# Reshaping a minibinder against a Paenibacillus pentapeptide repeat protein

The target is a pentapeptide repeat-containing protein from Paenibacillus, possibly a single domain of it.

Target sequence: MLQDKEITVNELLGYIRSGQKNFCRIEVLDIGEVKGEVCDDIVFKECGMAVDFSGSSFRNAKFIDCNIKTCSFKNTDLTNAEFIGNGVCSVEFYNAQIEGILFQNNYWHGFELTQEDIMRMVREEFYVE

The binding site lay mostly near its C-terminal end. It included the aromatic strand residues Trp108 and Phe111, the loop residues Ser90 and His109, a helix bearing Arg120 and Met121, and a tail running from Glu124 to Glu129.

Starting binder: SQEEINKLVDGTADLIKKLLNAKSPKEREKYAKELSMVLILMAERPEGEEMLEKLIKKVEEMQ

Predicted starting complex, target first:
Amino acid sequence: MLQDKEITVNELLGYIRSGQKNFCRIEVLDIGEVKGEVCDDIVFKECGMAVDFSGSSFRNAKFIDCNIKTCSFKNTDLTNAEFIGNGVCSVEFYNAQIEGILFQNNYWHGFELTQEDIMRMVREEFYVE
Amino acid sequence: SQEEINKLVDGTADLIKKLLNAKSPKEREKYAKELSMVLILMAERPEGEEMLEKLIKKVEEMQ
Repeated sequence: MLQDKEITVNELLGYIRSGQKNFCRIEVLDIGEVKGEVCDDIVFKECGMAVDFSGSSFRNAKFIDCNIKTCSFKNTDLTNAEFIGNGVCSVEFYNAQIEGILFQNNYWHGFELTQEDIMRMVREEFYVE
Repeated sequence: SQEEINKLVDGTADLIKKLLNAKSPKEREKYAKELSMVLILMAERPEGEEMLEKLIKKVEEMQ
């Protein structure tokens, strides 16, 4: 378990590629990309990040009590992922695969989003490249 | 509750500030799309009229 650290996106990528699965109270200090990576079964608890994860796999991953505002999950595999208690302002979910997703108590511009709201979020491409 | 209403109003006002200060057409479109969804969600709530009234006042104070 990696915990109580401030790291860069490049360090995060290195940990992911080395097989680190559990991150607790990790702050990713810079903005960057972790695109097209296999992040299955990863657990982020009480973490903060602004990372572009587009095209990555997050099967069975957990985001618990995180600040992930401005992250992107465009075109990701979020099958059986859990997002519980997160700040998700300006997060992109466009075209994510959400079969079996658990989406509870996530906050978006002051709204507490429901399980049904993730269905809206995957259809909306807010930032068109 | 009033705290919940104020959070929604503050969050929406911050989004409007981002829209007004957007640095590119793509960024402006992003914030505009988010604002549209926020307004839909606000309109679906029972407290929507009170939220809208508070939001209008807050936006007028930005000018």

This 63-residue helical minibinder met the site mainly through its second helix, with some help from the first. All structures and binding effects described here came from computation, not experiment. Each design was built on the current lead, initially the starting binder, and compared with it. Residues numbered above 63 belong to the target.

## The tail and the aromatic strand

The first design swapped Lys30 to Gln and Gly48 to Ala, and computed binding fell sharply. Lys30 had rested against the target's Phe126 and Tyr127, whereas Gly48, in the third helix, had no lasting contact. The variant could not be placed reliably on the target, leaving the cause unclear.

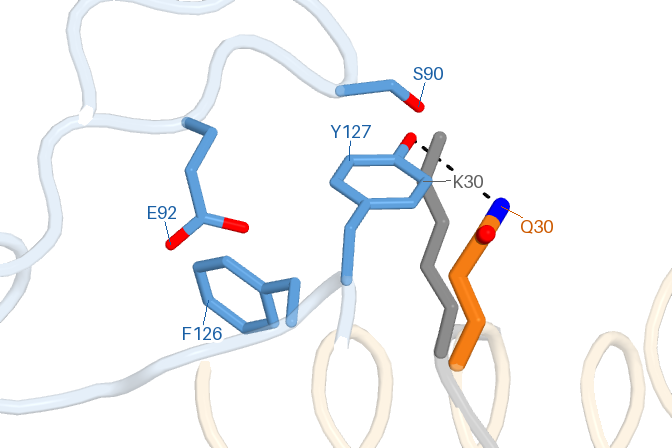
Lys30 to Gln near the target's Phe126 and Tyr127, with the old side chain gray, the new one orange and target residues blue. Throughout, dashed lines are the polar contacts of just the one model drawn; the discussion ignores those that don't recur across predictions.

Thr12 to Trp with Leu41 to Arg was predicted to impair binding severely, and gave no dependable complex. Thr12 had only grazed the target's His109 and Phe111, while Leu41 lay against Trp108 and Phe111. Arginine may have been a poor substitute in that nonpolar contact, or tryptophan too bulky at position 12.

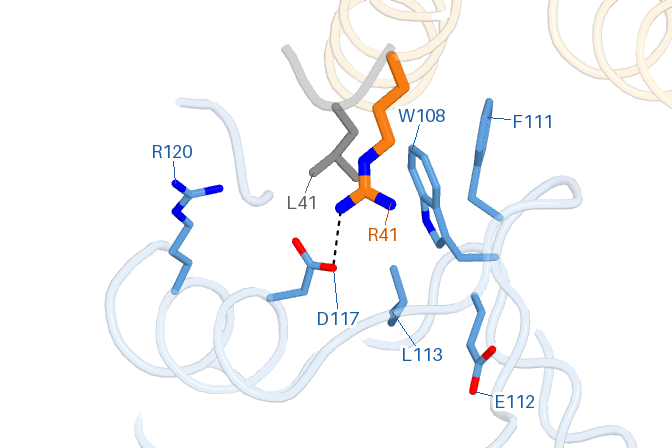
Leu41 to Arg beside the target's Trp108, Phe111 and Arg120.

Predicted affinity was also much lower with Leu15 to Trp and Glu27 to Gly. Leu15, in the first helix, had leaned on the target's His109, and Glu27 had brushed Tyr127. The new binding mode was uncertain, but a large indole could have crowded the histidine, and glycine tends to loosen helices.

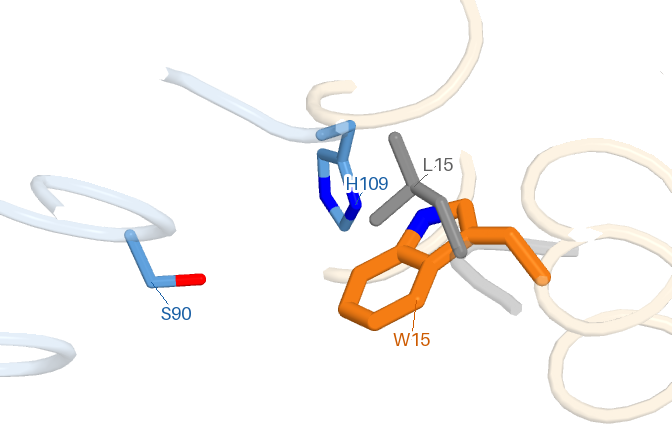
Leu15 to Trp near the target's Ser90 and His109.

Lys7 to Arg, Glu27 to Lys, Val38 to Tyr and Leu41 to Met were together predicted to be strongly deleterious. Positions 7 and 27 were peripheral, but Val38 had nestled among the target's Trp108, His109 and Phe111, next to Leu41. Tyrosine may have been too large there, though no trustworthy structure emerged to show it.

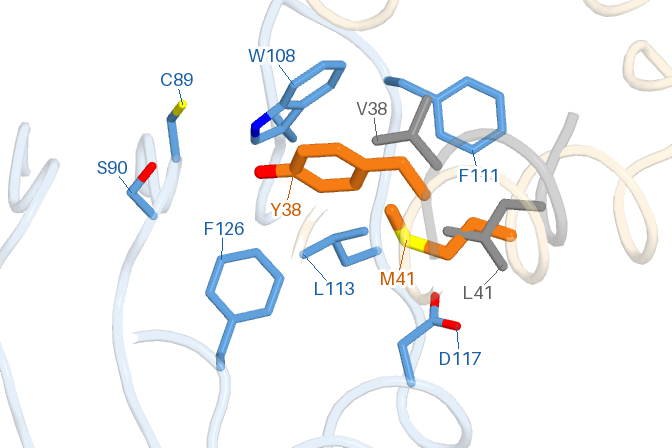
Leu41 to Met and Val38 to Tyr by the target's Trp108 and Phe111.

## The polar contacts and the middle of the second helix

With Glu27 to Met and Glu34 to Lys, computed binding dropped steeply and the binder's placement became doubtful. Glu34 had hydrogen-bonded to the target's Ser90, Trp108 and His109. A lysine side chain cannot accept hydrogen bonds as a carboxylate does, making this the likelier culprit.

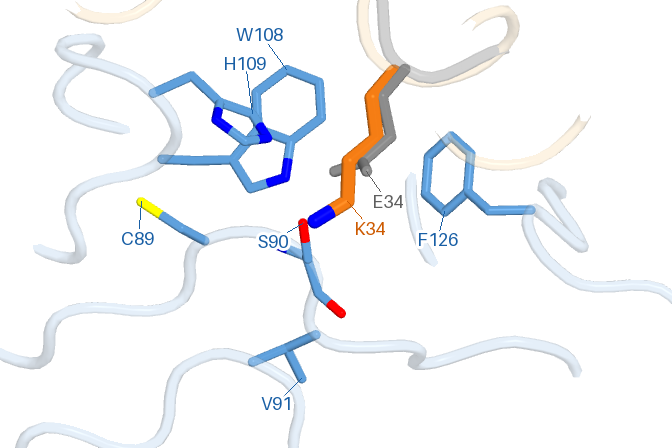
Glu34 to Lys, laid onto the earlier design's pose, near the target's Ser90, Trp108 and His109.

The next design combined Leu15 to Glu, Lys26 to Val, Val38 to Ile and Glu44 to Pro. Its predicted affinity was far lower, with no clear binding mode. All the replaced residues had touched the target: Lys26 lay on Tyr127, for example, and Glu44 formed a salt bridge with Arg120. Proline removed that charge and could have distorted the helix, obscuring the effect of the mild swap at 38.

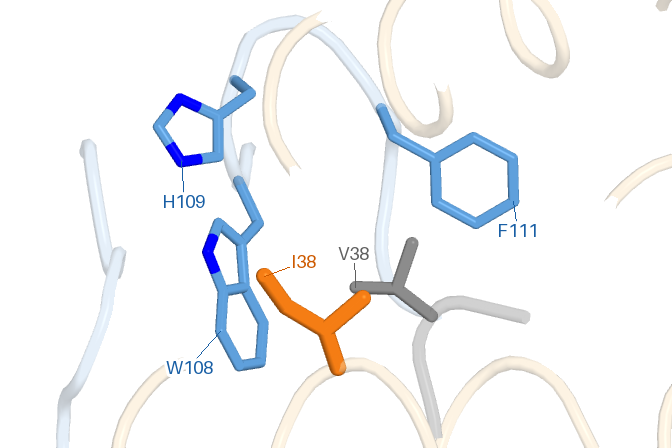
Val38 to Ile among the target's Trp108, His109 and Phe111.

Asp10 to Asn, Ala32 to Gly, Met37 to Phe and Val38 to Asn were jointly predicted to impair binding greatly. Met37 had packed against the target's Trp108, Met121, Glu124 and Phe126, while positions 10 and 32 made no persistent contact. Either the central swaps or a helix weakened by glycine could have been responsible, and the modelled complex was too uncertain to decide.

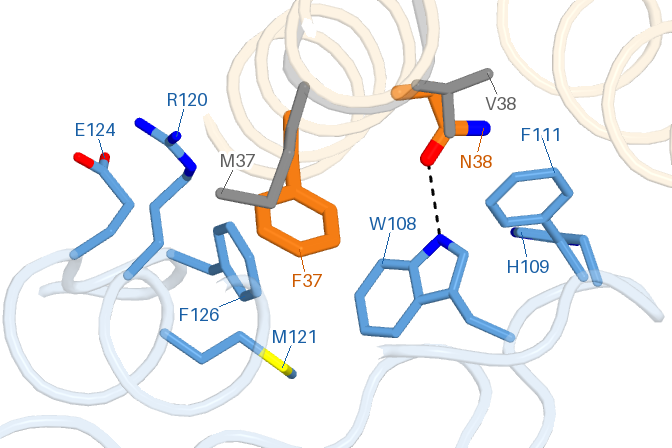
Met37 to Phe and Val38 to Asn near the target's Trp108, His109, Met121 and Phe126.

Computed binding went far down with Lys26 to Gln and Leu41 to Trp, and no convincing fit was found. Glutamine shortened the side chain that had reached the target's Tyr127. Tryptophan may have overfilled the space beside Trp108 and Phe111.

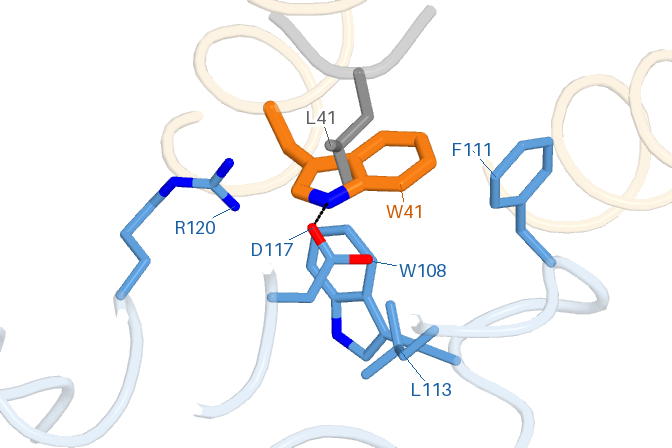
Leu41 to Trp next to the target's Trp108 and Phe111.

Lys7 to Glu with Leu41 to Phe was likewise predicted to be highly deleterious, without a settled pose. Lys7 had scarcely reached the target's Gly110, so suspicion fell mainly on position 41, where a rigid ring might not fit as leucine did. The charge reversal could also have contributed.

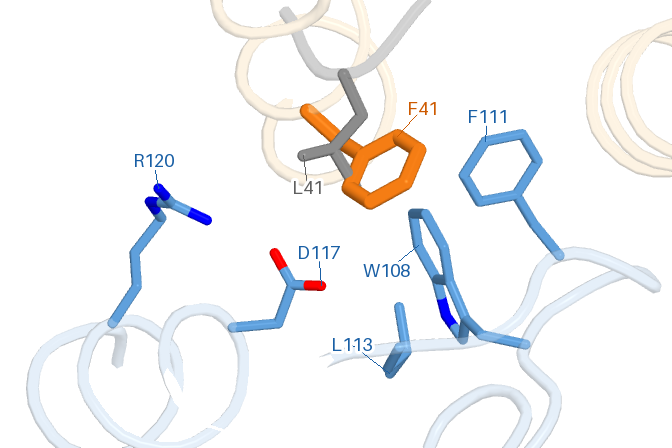
Leu41 to Phe next to the target's Trp108 and Phe111.

Leu8 to Phe, Leu15 to Phe, Glu34 to Ala and Leu41 to Pro gave a much lower predicted affinity and an unresolved interface. The rings enlarged the first helix's contact residues, including Leu8, which had lain on the target's Gly110 and Phe111. Alanine could not keep the hydrogen bonds of Glu34, and proline probably disturbed the second helix.

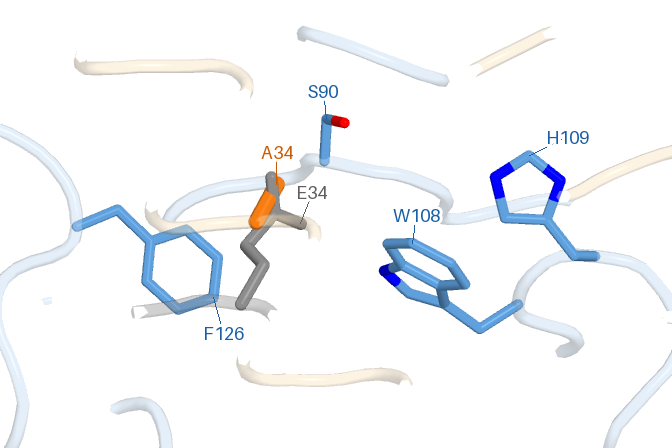
Glu34 to Ala near the target's Ser90, Trp108 and His109.

Leu8 to Ile, Lys30 to Gln, Ser36 to Ala and Met37 to Phe were predicted to improve binding, and this design became the current lead. Phe37 kept the packing against the target's Trp108, Met121 and Phe126, and reached Arg120 in place of Glu124. Ile8 preserved leucine's contacts, Gln30 held Tyr127 but lost Phe126, and Val38 slipped away from His109. Ala36 stayed clear of the target.

A ring may have suited the aromatic surroundings of position 37, and alanine may have steadied the helix, but no swap was isolated. Gln30 and Phe37 had each appeared in a poorly scoring design, a reminder that a group's result need not apply to each member.

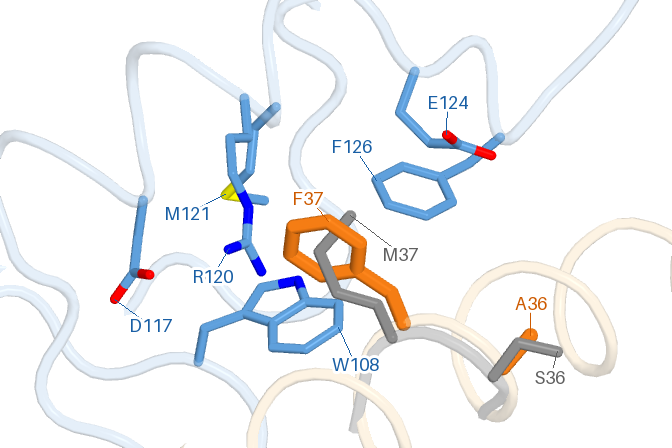
Met37 to Phe and Ser36 to Ala, with the target's Trp108, Arg120, Met121 and Phe126.

## Around Ser90, Trp108 and Arg120

On this lead, Leu15 to Phe, Glu34 to Ala, Ile40 to Glu and Glu44 to Tyr sent computed binding sharply down. Ile40 had only skimmed the target's Arg120. No reliable pose was obtained, plausibly because the design gave up both the Glu34 hydrogen bonds and the Glu44 salt bridge.

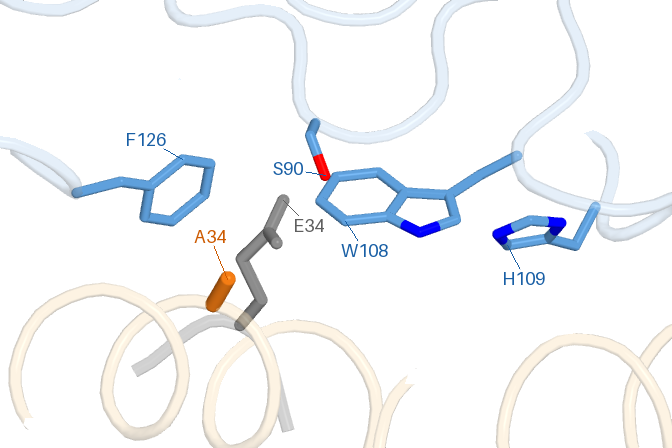
Glu34 to Ala facing the target's Ser90, His109 and Phe126.

Glu34 to Gln with Phe37 to Leu was predicted to impair binding substantially. Gln34 still hydrogen-bonded to the target's Ser90 and His109, but lost the bond to the Ser90 backbone and the packing on His109. Leu37 retained Trp108 and Arg120 while losing Met121 and Phe126. These conservative swaps suggested that the charge at 34, the reach of the ring at 37, or both mattered.

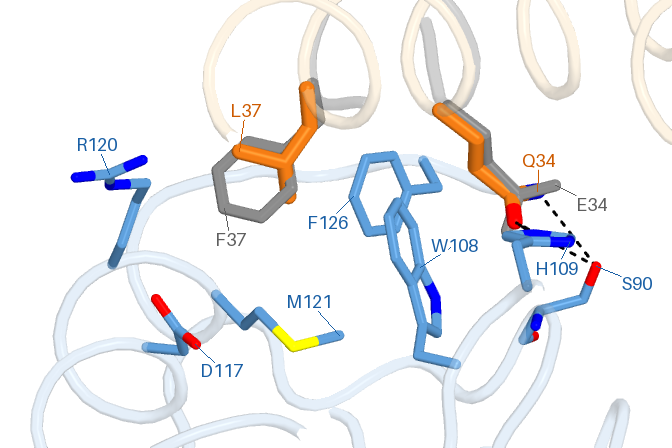
Glu34 to Gln and Phe37 to Leu near the target's Ser90, His109, Met121 and Phe126.

Predicted affinity was far lower for Glu34 to Phe with Leu41 to Met, and the docking was ambiguous. Phenylalanine offered no polar group to the target's Ser90 or His109. Methionine stayed nonpolar but changed the shape presented to Trp108 and Phe111.

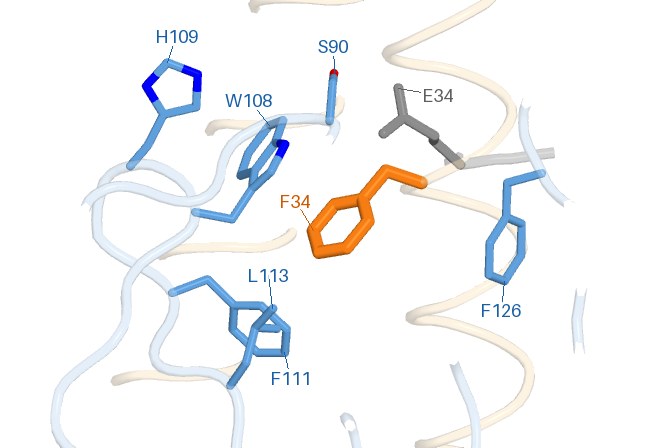
Glu34 to Phe among the target's Ser90, Trp108, His109 and Phe126.

Leu15 to Met, Gln30 to Arg, Leu41 to Val and Glu44 to Asp were predicted to be severely deleterious as a set. The first two altered the side chains on the target's His109 and Tyr127. The shorter valine and aspartate may have fallen short of the aromatic strand and Arg120, although no credible complex was available to check.

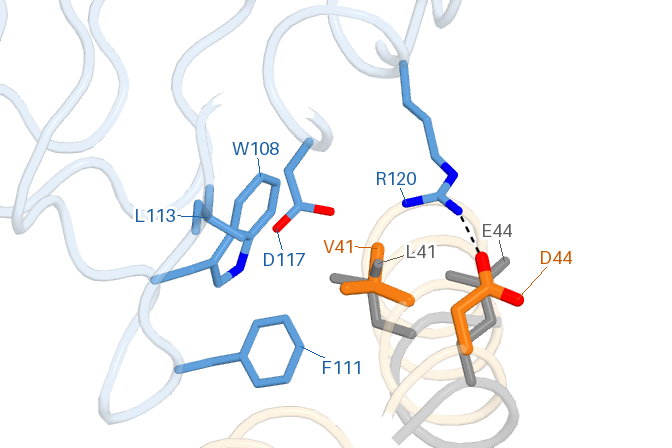
Leu41 to Val and Glu44 to Asp near the target's Trp108, Phe111 and Arg120.

Phe37 to Thr with Leu41 to Tyr lowered computed binding drastically and left the binder without a well-defined position. A small polar threonine probably could not span the target's Trp108, Met121 and Phe126. Tyrosine again put a ring where leucine had fitted.

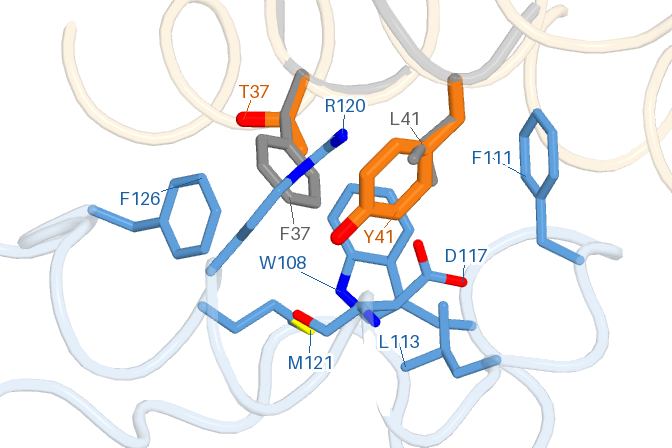
Leu41 to Tyr and Phe37 to Thr, laid onto the earlier design's pose, near the target's Trp108, Phe111 and Met121.

## The His109 loop and the interface edges

Thr12 to Ser with Val38 to Asn was predicted to improve binding greatly, giving a new lead. Valine had only packed against the target's Trp108 and Phe111. Asn38 stayed against Phe111 and hydrogen-bonded to Trp108 and the His109 backbone, while Ser12 merely grazed His109. Elsewhere, Gln30 gained Phe126 and Phe37 gained Glu124, whereas Ile8 lost Gly110 and Glu34 lost its bond to the Ser90 backbone.

The likeliest explanation was that a small amide satisfied polar groups that valine could not. Asn38 had earlier accompanied a large predicted loss alongside Asn10 and Gly32, so any benefit apparently depended on the surrounding sequence.

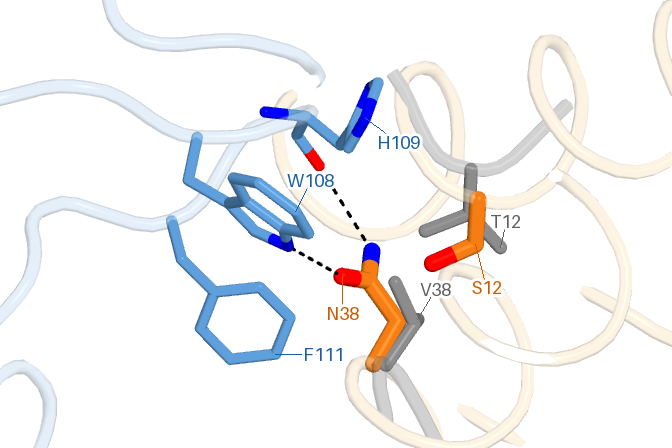
Val38 to Asn and Thr12 to Ser beside the target's Trp108, His109 and Phe111.

With Lys26 to Trp and Glu44 to Gln, predicted affinity was much lower and the arrangement of the complex uncertain. Neutral glutamine could not preserve the salt bridge to the target's Arg120. Tryptophan replaced a flexible, charged side chain near Tyr127 and the acidic tail, which may also have hurt.

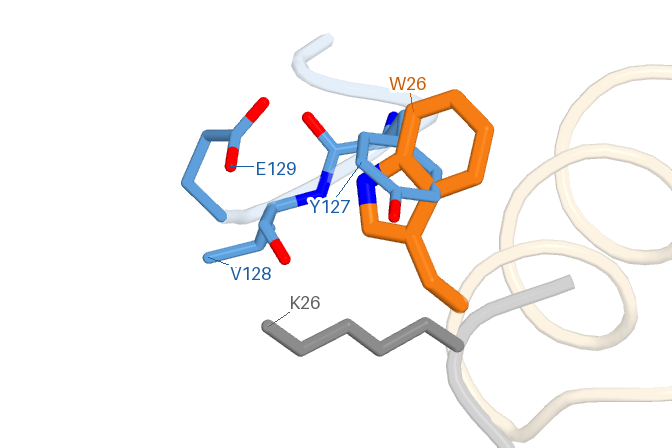
Lys26 to Trp, laid onto the earlier design's pose, by the target's Tyr127, Val128 and Glu129.

Ser12 to Thr with Lys18 to Glu was predicted to be beneficial, and both swaps were kept. Position 12 just brushed the target's His109 before and after, and position 18 had no sustained contact, so the contacts did not explain the gain. The return to threonine did suggest that serine had not driven the preceding improvement.

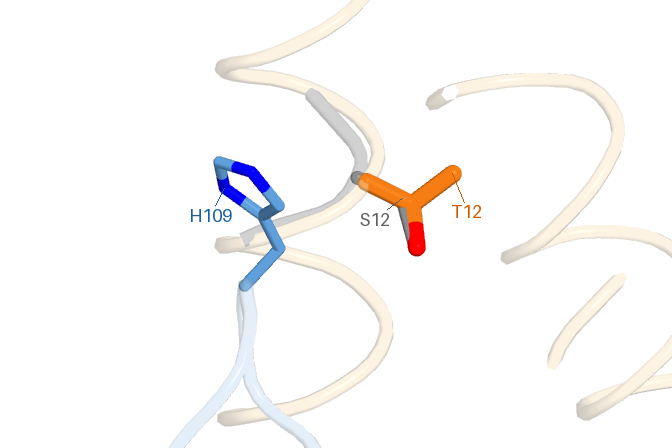
Ser12 to Thr near the target's His109.

## The whole interface

That last design was the best overall, with a confidently modelled interface and a predicted affinity far above that of the start. It carried Leu8 to Ile, Lys18 to Glu, Lys30 to Gln, Ser36 to Ala, Met37 to Phe and Val38 to Asn.

Final binder: SQEEINKIVDGTADLIKELLNAKSPKEREQYAKELAFNLILMAERPEGEEMLEKLIKKVEEMQ

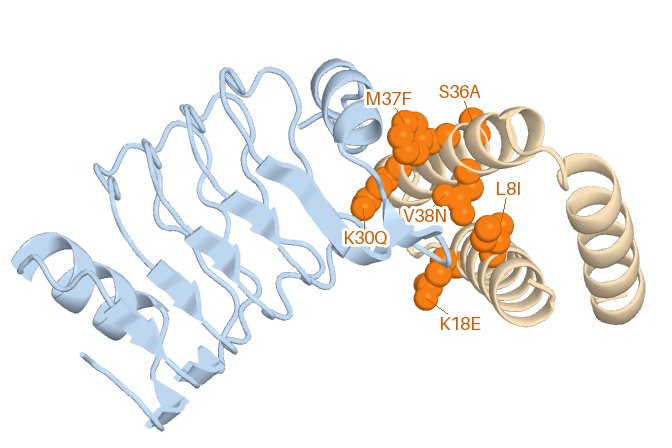
The final complex, with the target pale blue, the binder pale orange and side chains that differ from the start as orange spheres.

The predictions favored a second helix that mixed packing with well-placed polar groups. At its centre were Phe37, spread across the target's Trp108, Met121 and Phe126, and Asn38, bonded to Trp108 and the His109 backbone. Glutamate was preferred at 34, for Ser90 and His109, and at 44, for Arg120.

Medium-sized aliphatic residues completed the packing, with Ile8, Leu41 and Met42 joining Arg45 on the target's Phe111, and Leu15 resting on His109. Long polar side chains lined the tail: Lys26 and Lys33 bonded to the backbones of Glu129 and Glu125 respectively, and Gln30 lay on Phe126 and Tyr127.

Every design that replaced Leu15, Lys26, Glu34, Leu41 or Glu44 lost heavily in computed binding, though always with other swaps present. With that caveat, the predictions favored keeping those residues and avoiding rings at 15, 38 and 41, leucine or threonine at 37, and new prolines or glycines in the second helix.